# Side-chain substitutions in a minibinder against a Crp/Fnr regulator

The target is a Crp/Fnr family transcriptional regulator from Rubrivivax.

Target sequence: MSCAAGANIFRTGSPTHSVFFVQTGAVRLLRFGRAGEEVVLHEARAGEFFAEASLDSPRYHCDAVASEPSELLQVPAAALRDLLEVDGDFARQWAALLARQLRDVRSRVERLSLKGAAERVRHLLACEGRGPRCEMVLEGTLKDLARDLGLTHETLYRTLAAMERDGVIERHEKVLRLAK

Starting binder sequence: MSKSEKEFLELLAELVEELKDEGNSDEAIIAFLREMLKLHGIGPEKIPEYLENFEKMMEEAKKK

Folding the sequences together gives this model.
């Protein structure tokens, strides 16, 4: 299933027919607030499933929108449910996958409780960065990153500039890491 | 190959037919199968061989 950037894959409340797997590209999972504001819950990238949270529900719990050109696999929800029922080893690993996702969500909740924008950036690098410098490749735009950190784009821009100026972080192309 | 691995591979083979019926590309199916094999706990050293067998099966099904 090929999707252009901005394509709607499913809407909140639509019947849950499929779980999806991202071969290439990225998909945003969204909710809309009362004022119509977009709330990004998660971004699924290559090698990840999405809509699995609605597997036991007759209807999807969010909107799904391709954030870039994407190739997706449609998995019939019933087929995945049947597999989970008949194969205990797979079901155990599926549960472990969900537990890892839960820990990631808890880390994001902790990050959003931090008062300072710079603290949120450092926390993100500590949680998702690799190596001794907590190096992270930015997969989206700075606007996307600001949304994930619960910051305005302007606040993130100023915060990164200040952190770089103060020698706290380094940036090179799409790579972000701690300076020390 | 363990009994658990054999049963899982058979379930995946059946699932591949449903995935083809949904109009999924072979490349997307293979990428998905790779992740499904990992999720079952199949060792990374075995995964290339098992995927090659699925590719062969899918190619032979096109001739029918």

All structures and binding outcomes described here are computed predictions, not measurements.

## 1. F32I + H40N

Both substitutions fall in the binder's second helix. F32 rests against target F21, F49, L73 and V75, while H40 hydrogen-bonds to target D87 and touches D89 and F90.

F32I + H40N likely gives a far poorer binder than the starting design, which remains the running best. The variant has no reliable placement on the target. Isoleucine may fill the hydrophobic patch less fully, and asparagine may fall short of D87, but the two effects cannot be separated.

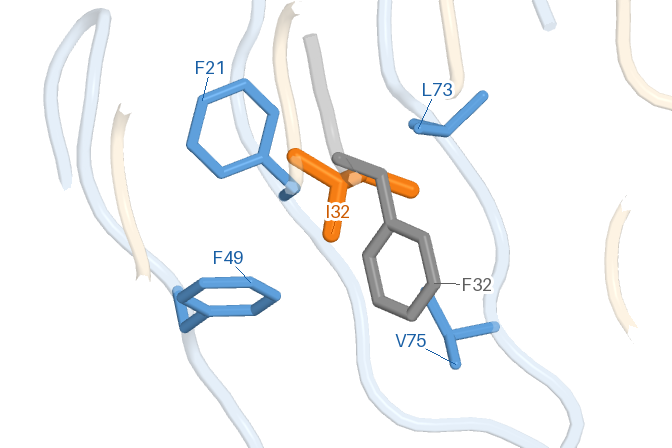
F32I beside target F21, F49, L73 and V75, with the old side chain in gray, the new one in orange and target residues in blue. These views use one predicted model apiece and draw its polar contacts as dashes; only those that persist from model to model count as bonds in the text.

## 2. L19Y

L19, in the binder's first helix, lies against target L73 and V75.

The L19Y variant is predicted to bind much worse and is set aside. Y19 hydrogen-bonds to the backbone of target Q74 and touches P76, but leaves L73 and V75. Binder M36 gains target F49, while binder E22 and N24 lose their contacts. The new hydrogen bond seems a poor exchange for the hydrophobic packing given up.

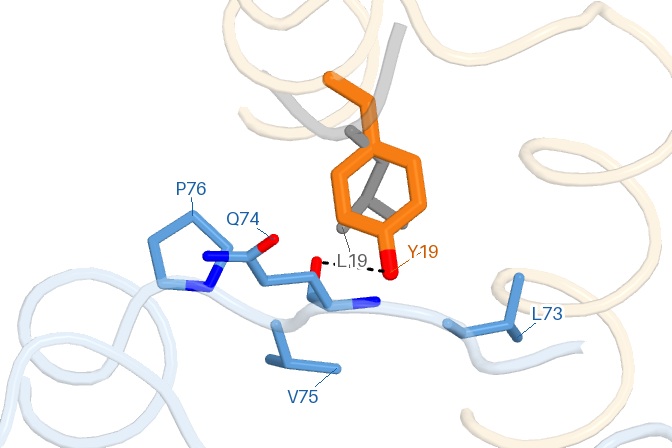
L19Y with target L73, Q74, V75 and P76.

## 3. L19F + E22K

This variant changes the same leucine, next to target L73 and V75, together with binder E22, which touches target P76.

With L19F + E22K in place, the modelled binder engages the target better and becomes the running best. F19 keeps L73 and V75, and K22 makes no lasting contact. The first helix gains contacts with target V86 and D87, although binder S4 and N24 lose their hydrogen bonds. Phenylalanine lacks tyrosine's hydroxyl, which may let its ring stay on the nonpolar surface, but E22K could also contribute.

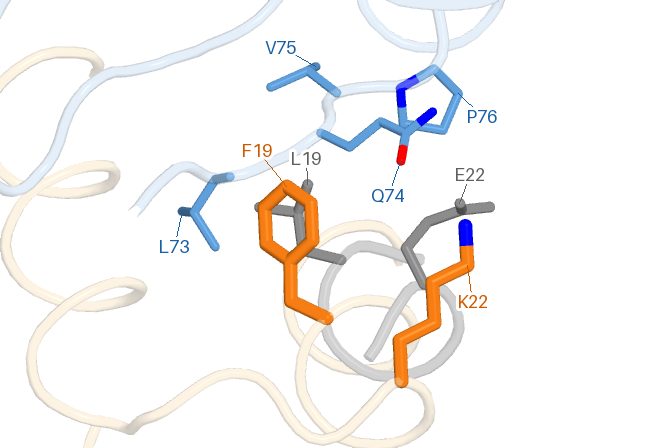
L19F and E22K with target L73, Q74, V75 and P76.

## 4. A28E + L39F + H40Q

Along the binder's second helix, A28 touches target Q23 and L73, L39 touches F90 and W94, and H40 hydrogen-bonds to D87 beside F90.

The A28E + L39F + H40Q variant is dropped, as its predicted binding is far worse. No dependable complex emerges. A charge beside target L73, a bulky ring against the target's aromatics and an altered partner for D87 are all possible causes.

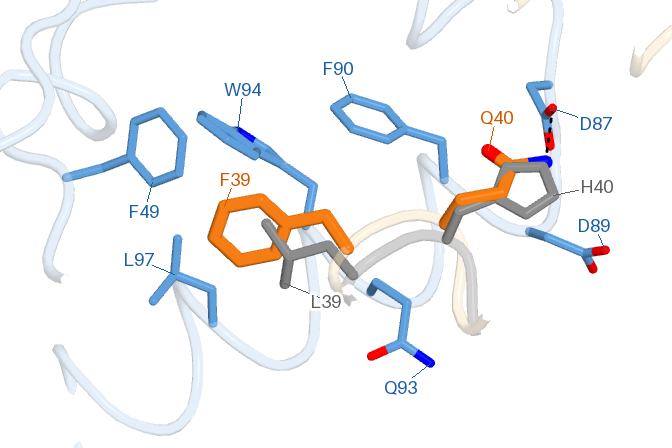
L39F and H40Q among target residues including D87, F90, W94 and L97.

## 5. S4G + L11R + E18F

In the binder's first helix, S4 touches target D87, L11 lies against D82, L83 and V86, and E18 only grazes P76.

With S4G + L11R + E18F, the binder likely ranks above the running best, and all three substitutions are carried forward. R11 keeps the leucine's partners and adds a salt bridge to target D82. F18 settles against target P76, G4 makes little contact, and binder L15 picks up target A79. Arginine's hydrocarbon stem can pack while its tip pairs with an acid, and aromatic rings stack well on proline, so either may help.

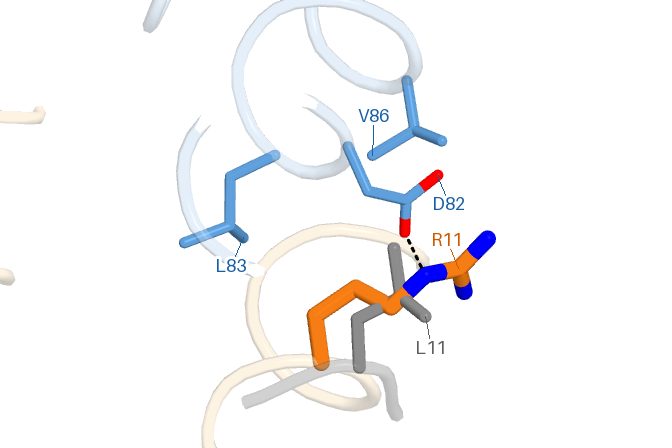
L11R with target D82, L83 and V86.

## 6. L12H + F18N + E35D

Binder L12 brushes target L83, and F18 covers P76. In the second helix, E35 lies along target F21, G47 and F49.

The L12H + F18N + E35D variant is expected to be a far weaker binder and is not kept. Its position on the target is uncertain. Two hydrophobic side chains become polar and a third side chain is shortened, so lost nonpolar contact is a reasonable guess.

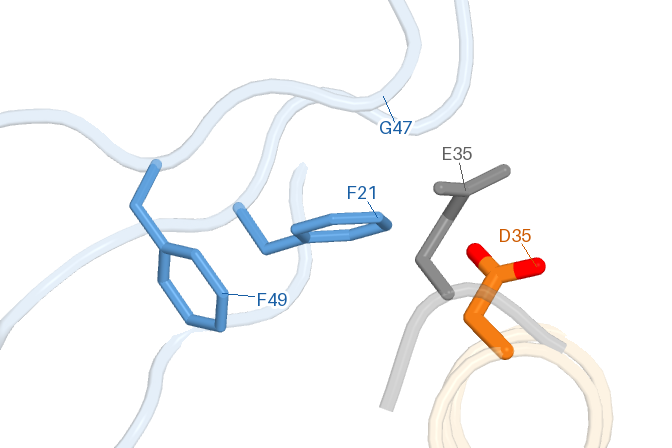
E35D with target F21, G47 and F49.

## 7. A28L

The methyl group of binder A28 meets target Q23 and L73.

A28L likely leaves the binder on par with the running best, so alanine stays. Leucine keeps both partners and also reaches target F21 and L72. There appears to be room for a larger side chain, but the added contacts bring no evident benefit.

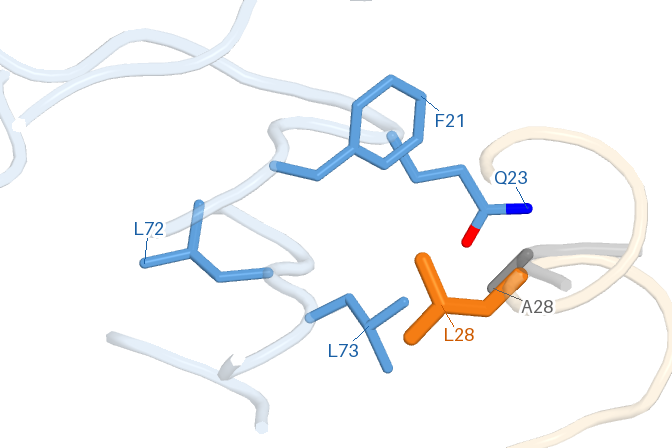
A28L with target F21, Q23, L72 and L73.

## 8. F19V + N24L

Binder F19 covers target L73 and V75. N24, in the loop between the helices, also touches L73.

The F19V + N24L variant is predicted to bind much worse and is discarded. It finds no convincing binding position. Valine may be too short to cover the target strand, and replacing asparagine, which often stabilizes turns, may disturb the loop.

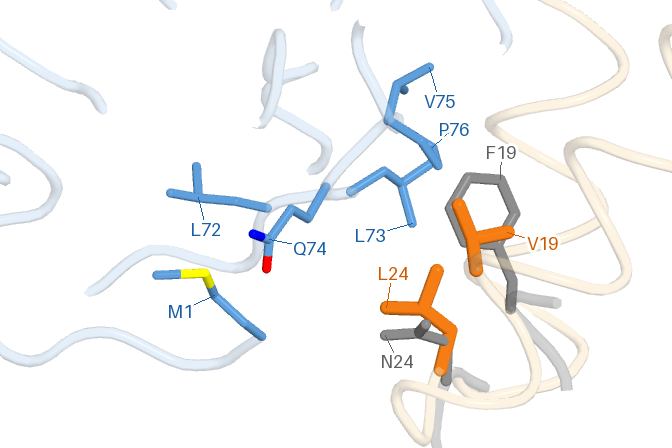
F19V and N24L near target L72, L73, Q74, V75 and P76.

## 9. L39I

Binder L39 sits against target F90, W94 and L97.

With L39I in place, the target is predicted to be engaged about as well as before, and leucine is retained. Isoleucine holds the same partners and adds target F49. The two side chains match in size and hydrophobicity, which probably explains why the site accepts either.

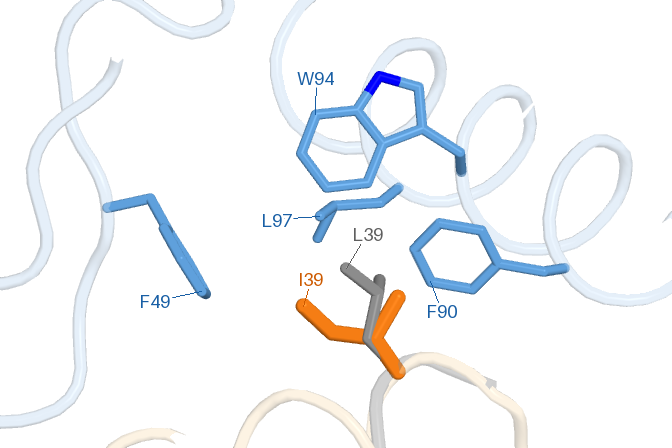
L39I with target F49, F90, W94 and L97.

## 10. F8V + L12V + I29K

Binder F8 contacts target L83, D87 and F90. L12 only skims target L83, and I29, in the second helix, skims L73.

The F8V + L12V + I29K variant is rejected, with far worse computed binding. Its placement cannot be trusted. Losing the ring at position 8 may leave a gap, while valine's weak helix preference or the new charge at 29 could unsettle the binder itself.

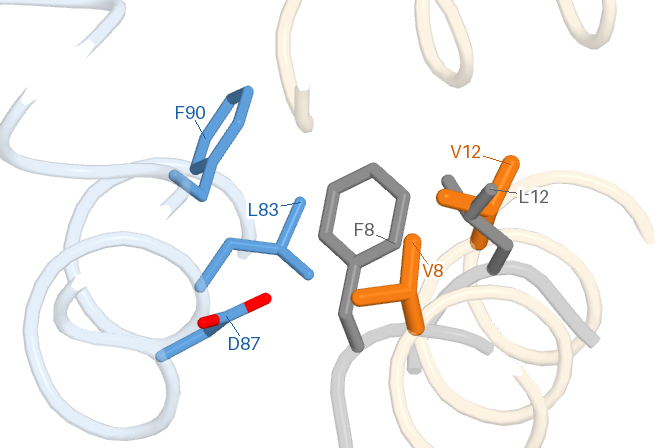
F8V and L12V near target L83, D87 and F90, with the variant laid onto the earlier design's pose.

## 11. F8W + L12V + L39H

Binder F8 again starts against target L83, D87 and F90, with L12 just reaching L83. L39 meets target F90, W94 and L97.

With F8W + L12V + L39H, the binder likely ranks far below the running best, which stands. No clear binding arrangement is found. Tryptophan may crowd its site, and histidine brings polarity to a hydrophobic patch. L12V is shared with the previous variant, so neither result isolates position 8.

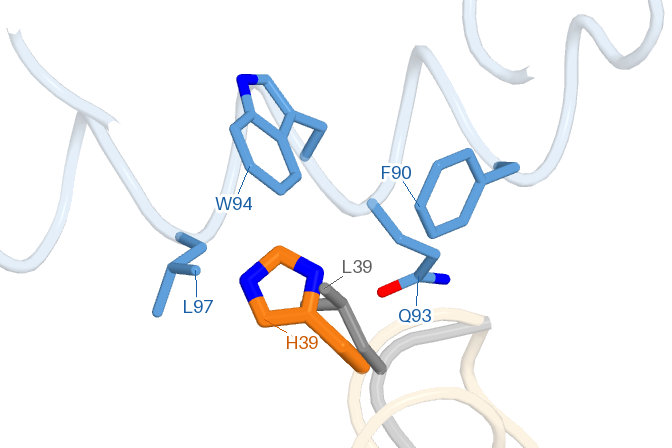
L39H near target F90, Q93, W94 and L97, with the variant laid onto the earlier design's pose.

## 12. E35D + L39Y

One helical turn apart, binder E35 touches target F21, G47 and F49, and L39 touches F90, W94 and L97.

The E35D + L39Y variant is a much weaker binder in the prediction and goes no further. D35 retains only target F21. Y39 touches target F49, F90 and L97 but loses W94. Aspartate seems too short to span its surface, and tyrosine may fit poorly where leucine and isoleucine both serve. Either could account for the decline.

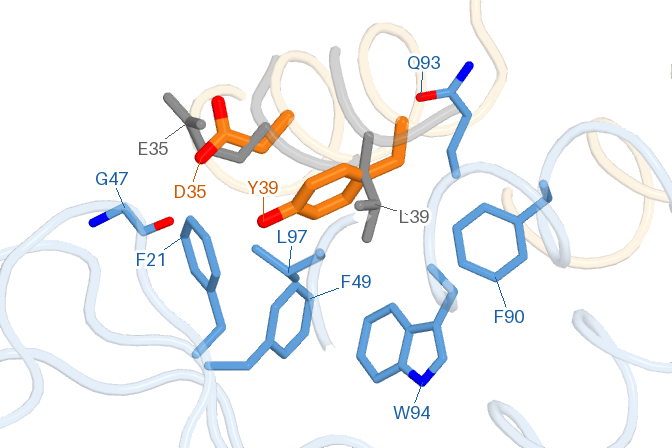
L39Y and E35D among target residues including F21, G47, F49, F90, W94 and L97.

## 13. E7Q + N24F

Binder E7 leans on target V86, and the loop residue N24 on L73.

E7Q + N24F likely makes a far poorer binder, and the running best is unchanged. The complex is too uncertain for its contacts to offer an explanation. As in variant 8, a hydrophobic residue replaces N24, which hints that the loop prefers asparagine, though neither variant changes it alone.

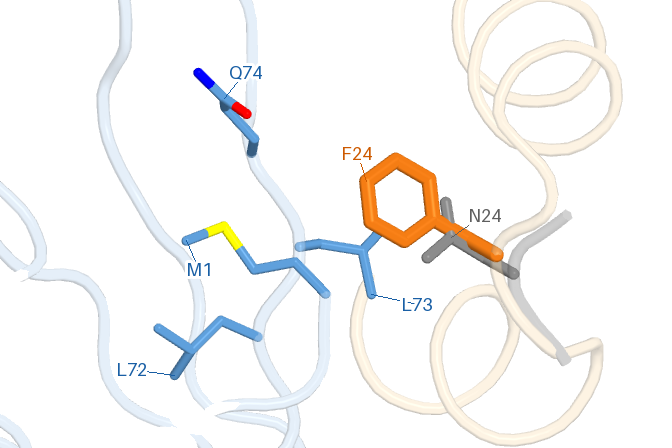
N24F near target M1, L72, L73 and Q74.

## 14. R11L

Binder R11 lies against target D82, L83 and V86 and forms a salt bridge with D82.

The R11L variant, which restores the original residue, is predicted to bind worse, so arginine stays. Leucine touches the same target residues but cannot form the salt bridge. Gains elsewhere, including a hydrogen bond from the backbone of binder E5 to target D87, do not compensate. This single substitution supports a contribution from R11 in variant 5, probably through its charge.

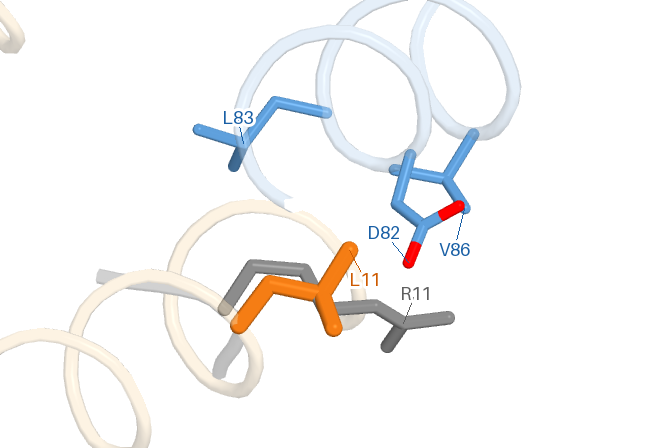
R11L with target D82, L83 and V86.

## 15. F8K + A28M

Binder F8 rests on target L83, D87 and F90, and A28 on Q23 and L73.

With F8K + A28M in place, the modelled binder engages the target worse and is not adopted. K8 forms a salt bridge with target D89 but gives up L83 and F90, and binder H40 loses its hydrogen bond to target D87. M28 extends to target E71 and L72. Since leucine is tolerated at 28, F8K is the likelier cause: a salt bridge may not repay the loss of hydrophobic packing.

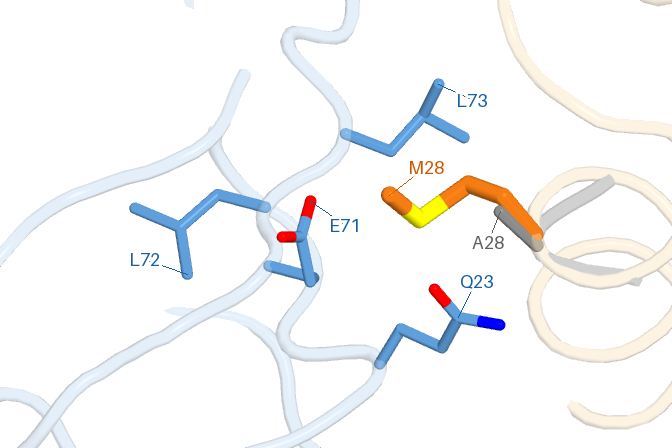
A28M with target Q23, E71, L72 and L73.

## 16. H40R

Binder H40 hydrogen-bonds to target D87 and touches F90.

The H40R variant is kept, as it is predicted to bind better than the running best. R40 stays against target F90 and forms salt bridges with both D87 and D89. Arginine is longer than histidine and reliably positive, which probably suits this acidic pair. The asparagine and glutamine tried here offer no such charge, although both came with other substitutions.

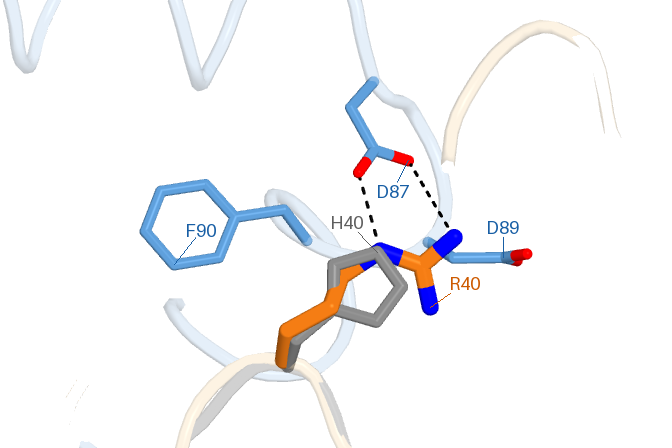
H40R with target D87, D89 and F90.

## The resulting design

The best design overall is variant 16, carrying S4G + L11R + E18F + L19F + E22K + H40R. Its interface is modelled with confidence, and it is predicted to bind far better than the starting design.

Final binder sequence: MSKGEKEFLERLAELVEFFKDKGNSDEAIIAFLREMLKLRGIGPEKIPEYLENFEKMMEEAKKK

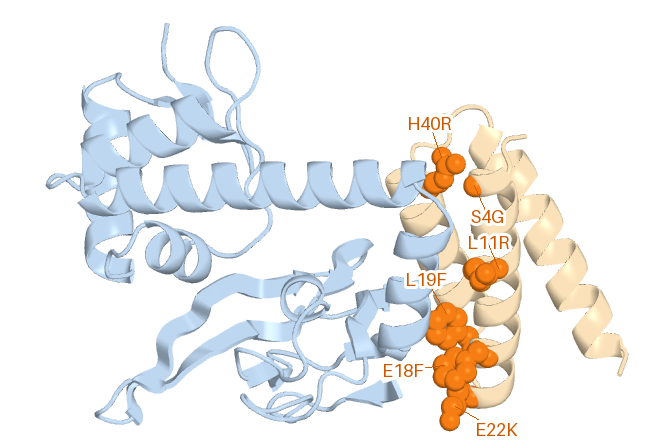
The whole final complex, with the target in pale blue, the binder in pale orange and side chains that differ from the start as orange spheres.

## What the predictions favor

The predictions favor a hydrophobic center bordered by positive charges. Binder F19 and F32 cover target L73 and V75, with F32 and M36 reaching F49. Binder F8 meets target L83 and F90, and F18 rests on P76. Position 39 accepts leucine or isoleucine against target F90, W94 and L97, while position 28 accepts alanine or leucine.

The clearest single-residue evidence supports arginine at binder position 11, paired with target D82, and at position 40, paired with target D87 and D89. Both add salt bridges while preserving the existing packing.

Tyrosine at 19 is best avoided. Substitutions tested only in combination warrant more tentative caution: shrinking the phenylalanines at 8, 18, 19 or 32, putting lysine or tryptophan at 8, placing a ring at 39, shortening E35, or making N24 hydrophobic. Across these models, a new polar contact tends to help when it leaves the hydrophobic contacts intact.